Our target was a DUF771 domain-containing protein from an unclassified Lactobacillus, possibly just one domain of it. The site took in a helical surface, nearby loops, and a strand near the end of the chain.

Here is the target sequence: MVQSIKLAELEIPIPKGFRIITDEEFNDLNQKADYGRWWSMKDVEERYHRKRNWILGVLYNPKFKPLLEHKAVMYGGKGGKSVYLFEPTKFSKFMREWFPEIDKEMSNGYLNVKKAN

And here is the 90-residue minibinder we started from: DEVREYLEENPEEVLAVLLIMVDYIEENSDQFEPDEEYEISAPLEDGFTLTMFFVIDENGNIKRFLVKLEHEDSDEPLYFRVKIYRDDDN

Folding the sequences together gives this model.
């Protein structure tokens, strides 16, 4: 006697905080997230929507440079080179945690302007 | 001298700060009277200070400027002029 098994449609809700992605999307996100890859200056410009000169201003501000040099950023400029490399995890953590102070310093707390006599 | 050596060893820092100053002046040109002399200054590392003395024209363009690099422990500041070129490809 042959028995048949009914196939039922199953809906499995995606748990909160999860999503389904293709293998191609997963590989693309890993590449764009720069997991295991250091960022260039251009990558940082694109990520933060700021020009090179603004980012250099953050890197060379005396309040921030000690937090970044040899920790999150490999500074260029020695020996005529202009190449900067950023460790994505540490640099993004710095930018996120220090946002209010960066905003203050880069807006008007860093520069002093006055009429000359 | 110590101030000149600082400039020679830290050209990227000095250039970056100068470019920030130029960007600020150009973005806020309506706050400056044409043909009036102004100073803009910023701290650098290790007790150095960078100052730009500038004048703008009636169109808001920087007409001329002079740069001073000085240190709190030195009485010999370095005065110089630079040409600043912007790379339009970036």
């Amino acid at each position: 006697m042959v028995q048949s098994i009914k196939l039922a449609e199953l809906e499995i809700p995606i748990p909160k905080g999860f999503r389904i992605i293709t293998d191609e999307e997963f590989n693309d996100l890993n590449q764009k997230a720069d997991y295991g890859r250091w960022w260039s200056m251009k990558d940082v410009e694109e990520r933060y929507h700021r020009k090179r000169n603004w980012i250099l201003g953050v890197l060379y501000n005396p309040k921030f440079k000690p937090l970044l040099e040899h920790k999150a950023v490999m500074y260029g400029g020695k020996g005529g080179k202009s190449v900067y490399l950023f460790e994505p995890t540490k640099f993004s953590k710095f930018m996120r945690e220090w946002f209010p102070e960066i905003d203050k310093e880069m807006s008007n707390g860093y520069l002093n302007v006055k009429k000359a006599n | 001298d110590e101030v000149r050596e600082y400039l020679e060893e830290n050209p990227e820092e000095v250039l970056a700060v100068l470019l920030i100053m130029v960007d600020y002046i150009e973005e806020n040109s309506d706050q400056f009277e044409p043909d009036e002399e102004y100073e803009i200054s910023a701290p650098l590392e290790d007790g150095f200070t960078l100052t730009m003395f500038f004048v703008i024209d009636e169109n808001g363009n920087i007409k001329r400027f002079l740069v001073k690099l000085e240190h709190e422990d030195s009485d010999e500041p370095l005065y110089f002029r630079v040409k600043i070129y912007r790379d339009d490809d970036n």

Every structure and binding effect you'll hear about was computed, and none was measured.

At the start, the binder's second helix laid E13, A16, L19 and I20 against the target's Y60, L56, N53 and G57, respectively. Its first strand paired with the target's strand through backbone hydrogen bonds. A script chose the replacements, and each mutant was built on the best design so far, which I'll call the working design.

We began with E45S, on the binder's first strand, and predicted affinity rose above that of the starting design. The glutamate had formed a salt bridge with target K65, but it also sat near the target's negatively charged E69. Serine hydrogen-bonded to K65 without carrying a charge, so it probably kept a useful partner while shedding the repulsion. This became the working design.

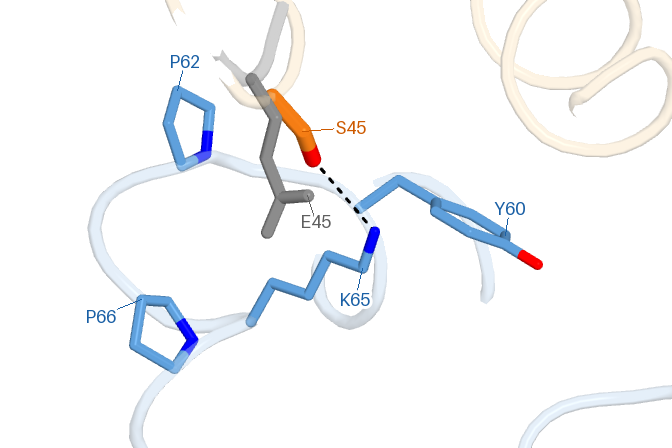
E45S is shown beside target Y60, P62, K65 and P66, with the old side chain gray, the new one orange and the target's residues blue. Only one of the repeated predictions is pictured each time, with dashes for its possible hydrogen bonds; only those that persist from model to model count as bonds in the text.

With E13S, in the second helix, modelled engagement of the target waned. Serine still touched target Y60, but binder A16 and L19 lost their contacts with target L56 and N53. Perhaps the longer glutamate helped seat the helix. We kept E13.

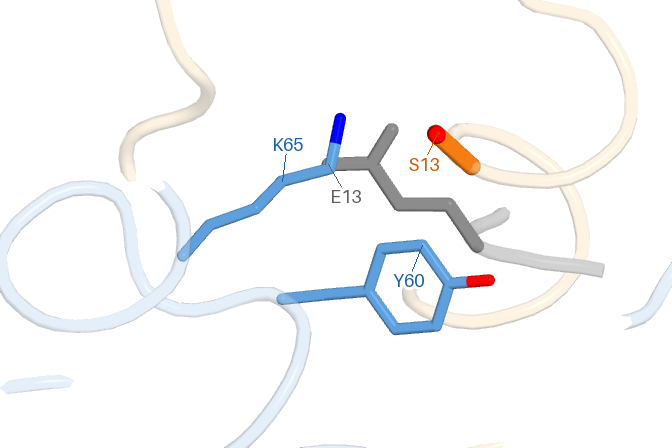
E13S is shown with target Y60 and K65.

Next came E2L, E37P and L44I, and our model estimated that they left binding about the same. Binder position 2 had no stable contact before or after, and position 44 only grazed target P62. Proline, like the glutamate before it, lay against target A116 and made a backbone hydrogen bond to it. The working design stayed as it was.

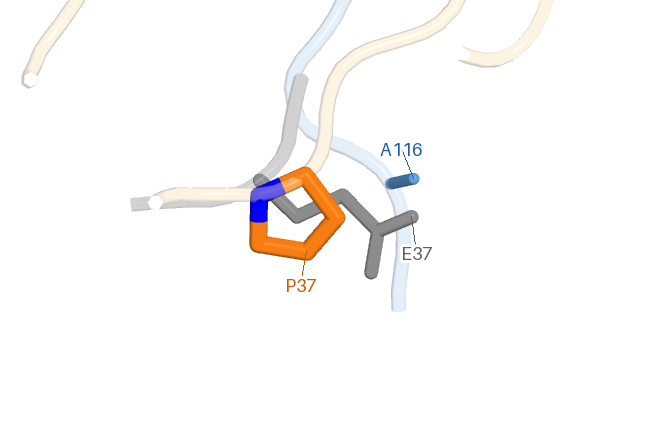
E37P appears beside target A116.

After S41A, A42V and S45I, all on the first strand, predicted affinity stood far below that of the working design. The old residues had paired with the backbone of target N112, rested on target Y110 and hydrogen-bonded to target K65, respectively. The mutant could not be placed reliably on the target, so we had no new contacts to explain the loss, and we dropped it.

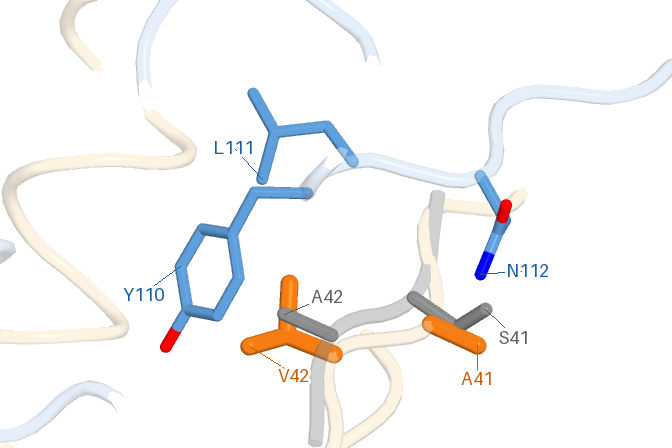
S41A and A42V are shown with target Y110, L111 and N112.

Computed engagement by the F53R mutant persisted essentially unchanged. On the binder's second strand, phenylalanine had made no lasting contact, and arginine only brushed target A116. The position seemed peripheral, and we kept the phenylalanine.

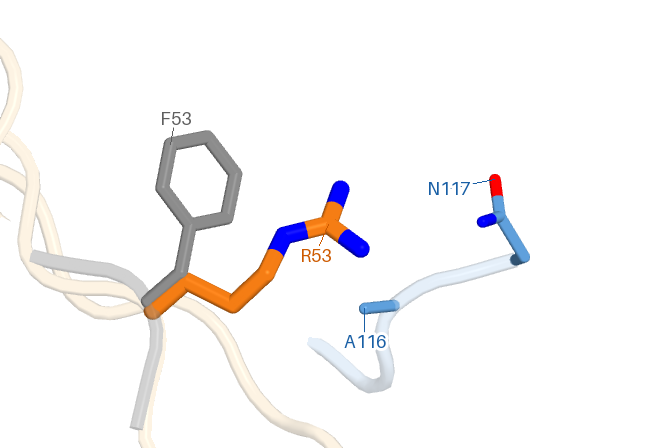
F53R appears with target A116 and N117.

We then tried L19E, E37P and D73K, which our model estimated boosted binding. In the second helix, L19 had leaned on target N53, whereas glutamate formed a salt bridge with target R52. Binder V17 and I20 also gained contact with target Y60, and I20 traded target N53 for L56. P37 preserved the existing loop contacts, and binder position 73 had no steady partner either way. The charge pair was a plausible cause, though it wasn't tested alone. All three replacements went forward.

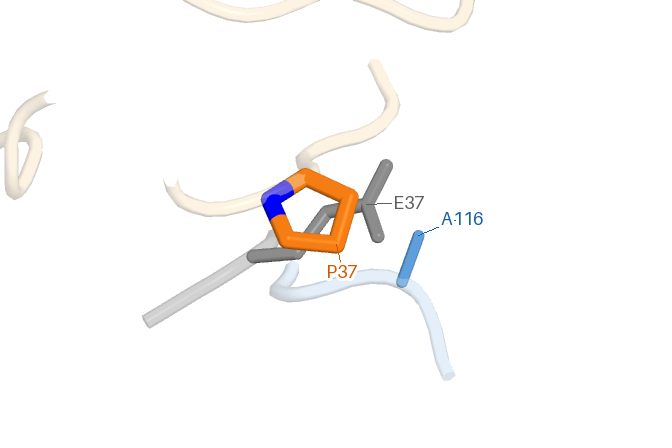
E37P is shown next to target A116.

Expected affinity after E12L, E19M and E39R fell below that of the working design. Binder position 12 left target K78 for G76, G77 and S82, and methionine gave up the salt bridge to target R52. Arginine kept the backbone bond to target K114, but put a positive charge beside that lysine. Removing three acids near basic target residues may have been the cost, and we kept none of these changes.

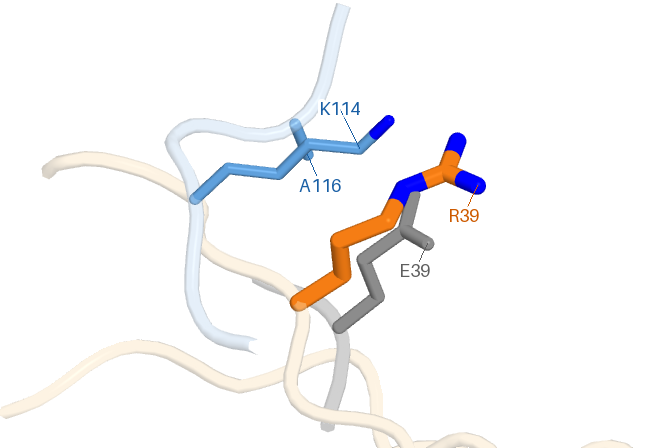
E39R is shown with target K114 and A116.

With E12D and A16V, both in the second helix, predicted engagement intensified. Alanine had rested on target Y60, while valine reached L56, Y60, G77 and K78, spanning the target's helix and loop. Aspartate sat against target G77 instead of K78. Elsewhere, binder D23 gained a hydrogen bond to target N53, although binder E19 lost its salt bridge, and V17 and I20 eased off target Y60. Valine probably filled the space better, but the two replacements arrived together, and together they entered the working design.

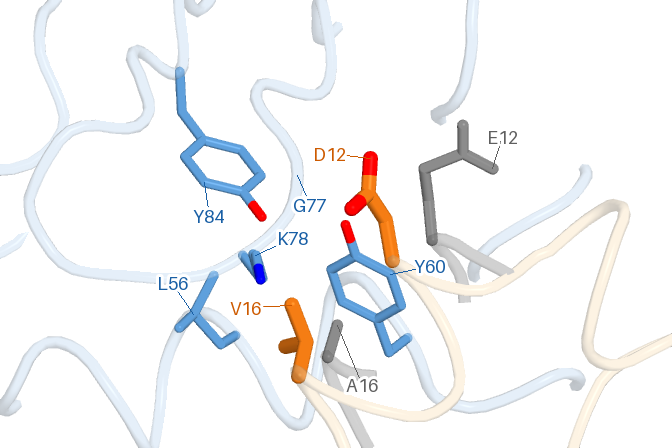
A16V and E12D appear among target L56, Y60, G77, K78 and Y84.

For V16S, E26K and E70T, our model estimated greatly diminished binding. Of valine's target partners, serine retained only L56, and neighboring binder L15 came away from target K78. Binder positions 26 and 70 had no stable contacts in either form, so suspicion fell on the loss of nonpolar bulk at 16. We set this mutant aside.

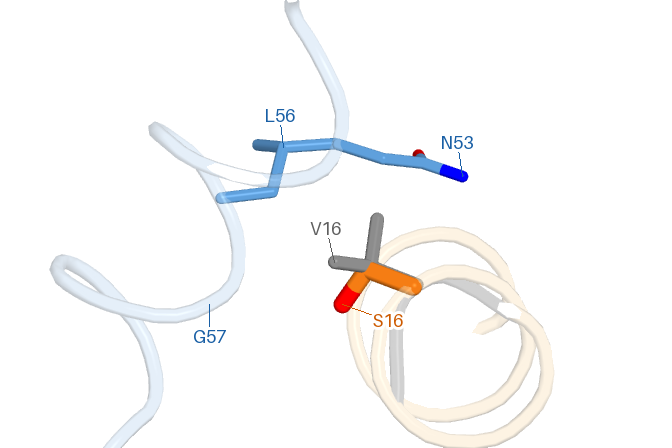
V16S is shown with target N53, L56 and G57, the old binder overlaid on the new pose.

After E13N alone, computed affinity stood below that of the working design. Glutamate had lain against target Y60, whereas asparagine only skimmed Y60 and K65. Like serine earlier, it was shorter and uncharged, suggesting that reach, or negative charge near that lysine, mattered here. E13 stayed.

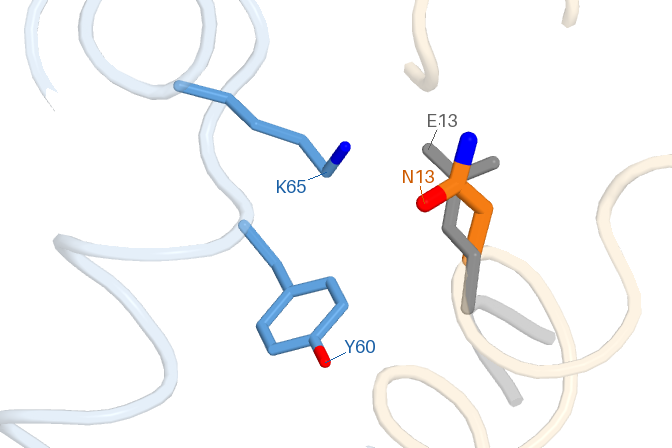
E13N appears beside target Y60 and K65.

The next mutant combined E2L, V16S and E36P, and its modelled engagement waned sharply. Serine again held only target L56, and binder L15 and D23 lost their packing against target K78 and N53. Neither binder position 2 nor 36 engaged the target steadily, before or after, which again pointed toward position 16. Nothing was carried forward.

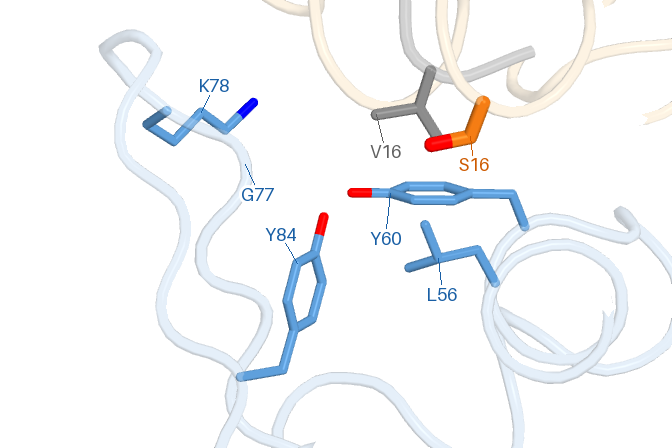
V16S is shown among target L56, Y60, G77, K78 and Y84.

When E13T, V16S and E36P came together, our model estimated much weaker binding. This time serine hydrogen-bonded to target Y60 and the backbone of G77. But threonine lost the packing on target Y60, proline merely grazed target K115, and binder D12 and D23 let go of target G77 and N53. The new polar bonds apparently could not make up for those losses, and the working design stood.

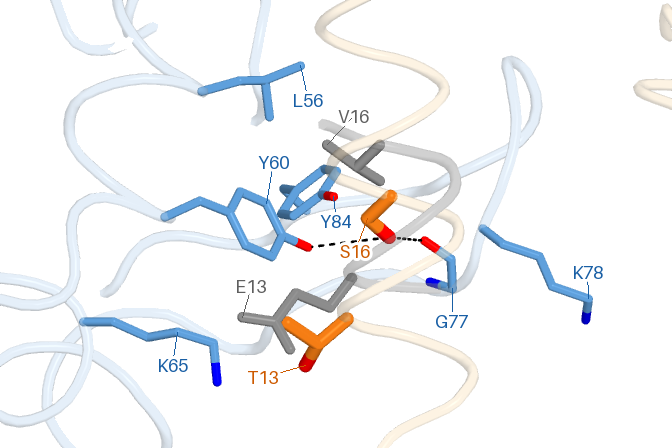
V16S and E13T appear with target L56, Y60, K65, G77, K78 and Y84.

Predicted affinity after V16F and E33Y lay far below that of the working design. Valine had nestled between the target's helix and loop, and E33, in a binder loop, had formed a salt bridge with target K115. No trustworthy arrangement emerged for the mutant. Phenylalanine may have been too large, and tyrosine could not supply the charge, but we couldn't separate those possibilities. We kept neither.

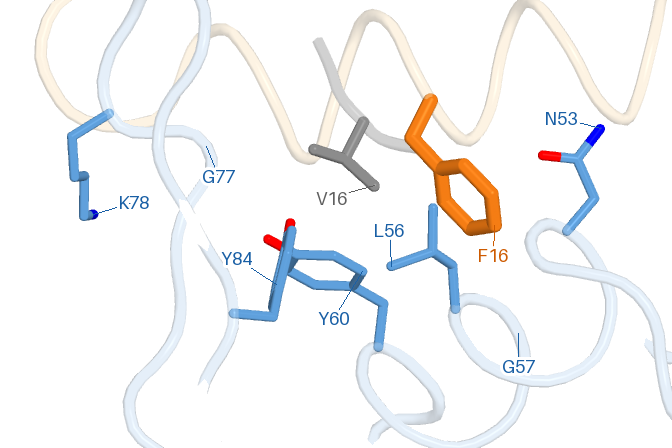
V16F is shown amid target N53, L56, G57, Y60, G77, K78 and Y84.

With F32K, E39D and I40A, expected engagement fell steeply. Binder F32, in the loop, and I40, on the first strand, had together covered the target's hydrophobic L111 and V113. Lysine hardly reached V113, and alanine kept V113 but lost L111. Aspartate preserved the backbone bond to target K114, so stripping that nonpolar cover seemed the likelier explanation. We discarded the mutant.

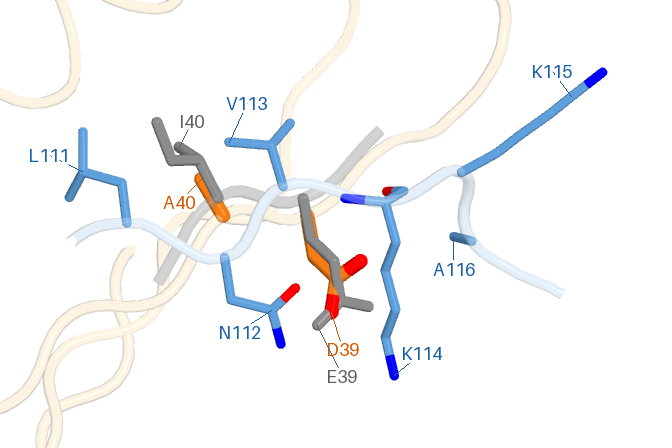
E39D and I40A appear along target residues L111 through A116.

Our model estimated that E19A with L44I diminished binding considerably. Old and new residues alike only brushed the target, at N53 and P62 respectively, so their own contacts didn't explain the drop. There was a shift around target K78, which lost binder L15 and V16 and picked up D12, hinting at an indirect effect on the helix. The working design was unchanged.

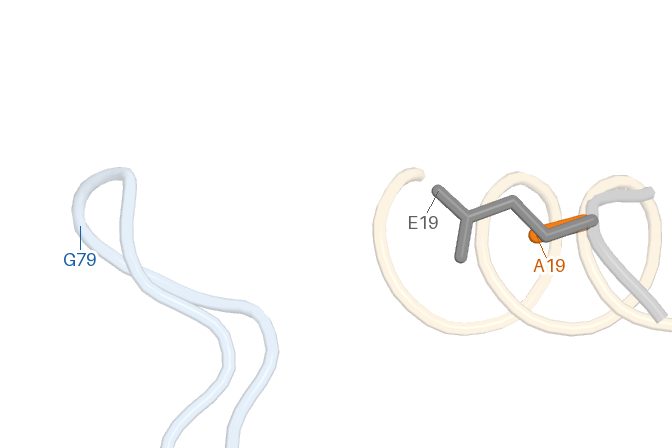
E19A is shown with target G79.

After V16S and L66I, computed affinity stood far below that of the working design. Where valine had fitted closely, serine scarcely met target L56 and Y60. Position 66, on the binder's third strand, had no steady contact with either side chain. We kept the valine, whose loss was once more the likely cause, and the leucine too.

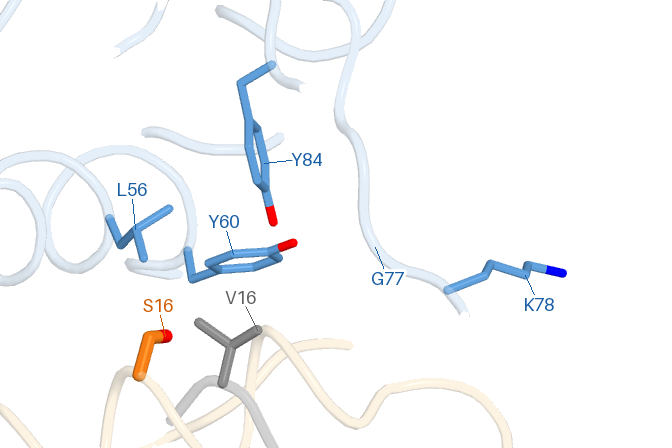
V16S appears with target L56, Y60, G77, K78 and Y84.

With E13G, V17I and Y24H, all in the second helix, modelled engagement weakened greatly. Glycine all but lost target Y60, and isoleucine, like valine before it, only grazed that ring. Tyrosine had covered target L111 and V113, while the smaller histidine reached just L111. Lost packing and glycine's tendency to loosen a helix could both have contributed, and we left these replacements behind.

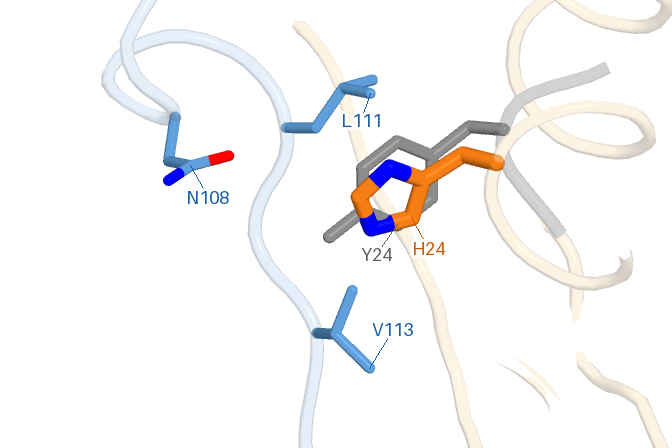
Y24H is shown with target N108, L111 and V113.

So the best design overall was the one that emerged with E12D and A16V, and it also carried L19E, E37P, E45S and D73K. Its predicted binding was far better than at the start, and its interface was modelled with confidence.

Here is its sequence: DEVREYLEENPDEVLVVLEIMVDYIEENSDQFEPDEPYEISAPLSDGFTLTMFFVIDENGNIKRFLVKLEHEKSDEPLYFRVKIYRDDDN

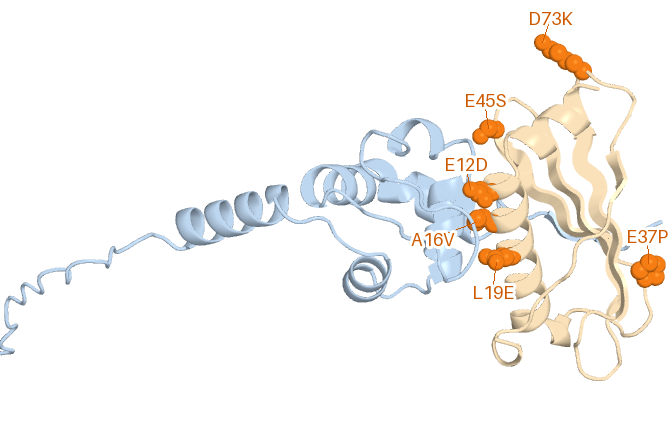
The whole final complex is shown with the target pale blue, the binder pale orange and the side chains that differ from the start as orange spheres.

What, then, did this target want from a binder? On the binder's second helix, the predictions favored a medium-sized nonpolar side chain at position 16, with valine meeting target L56, Y60, G77 and K78. Every mutant with serine or phenylalanine there fared far worse, though always alongside other replacements. They favored glutamate at 13, against target Y60, over shorter neutral residues. Around those, binder L15 and I20 supplied nonpolar packing, while D23 and E27 found polar partners in target N53 and K51. Acids at binder positions 12 and 19 accompanied gains, although their separate roles remained uncertain.

Along the target's strand, the predictions favored keeping the backbone pairing from binder positions 37, 39 and 41, with large aromatic or aliphatic side chains at 24, 32 and 40 covering target L111 and V113. Binder A42 and P43 rested on target Y110, and binder E33 and Y38 met target K115. At binder position 45, small, neutral serine was preferred to glutamate. If you were designing against this site, the predictions would steer you away from shrinking that hydrophobic cover, from making position 16 polar or bulky, and from placing a negative charge next to the target's E69.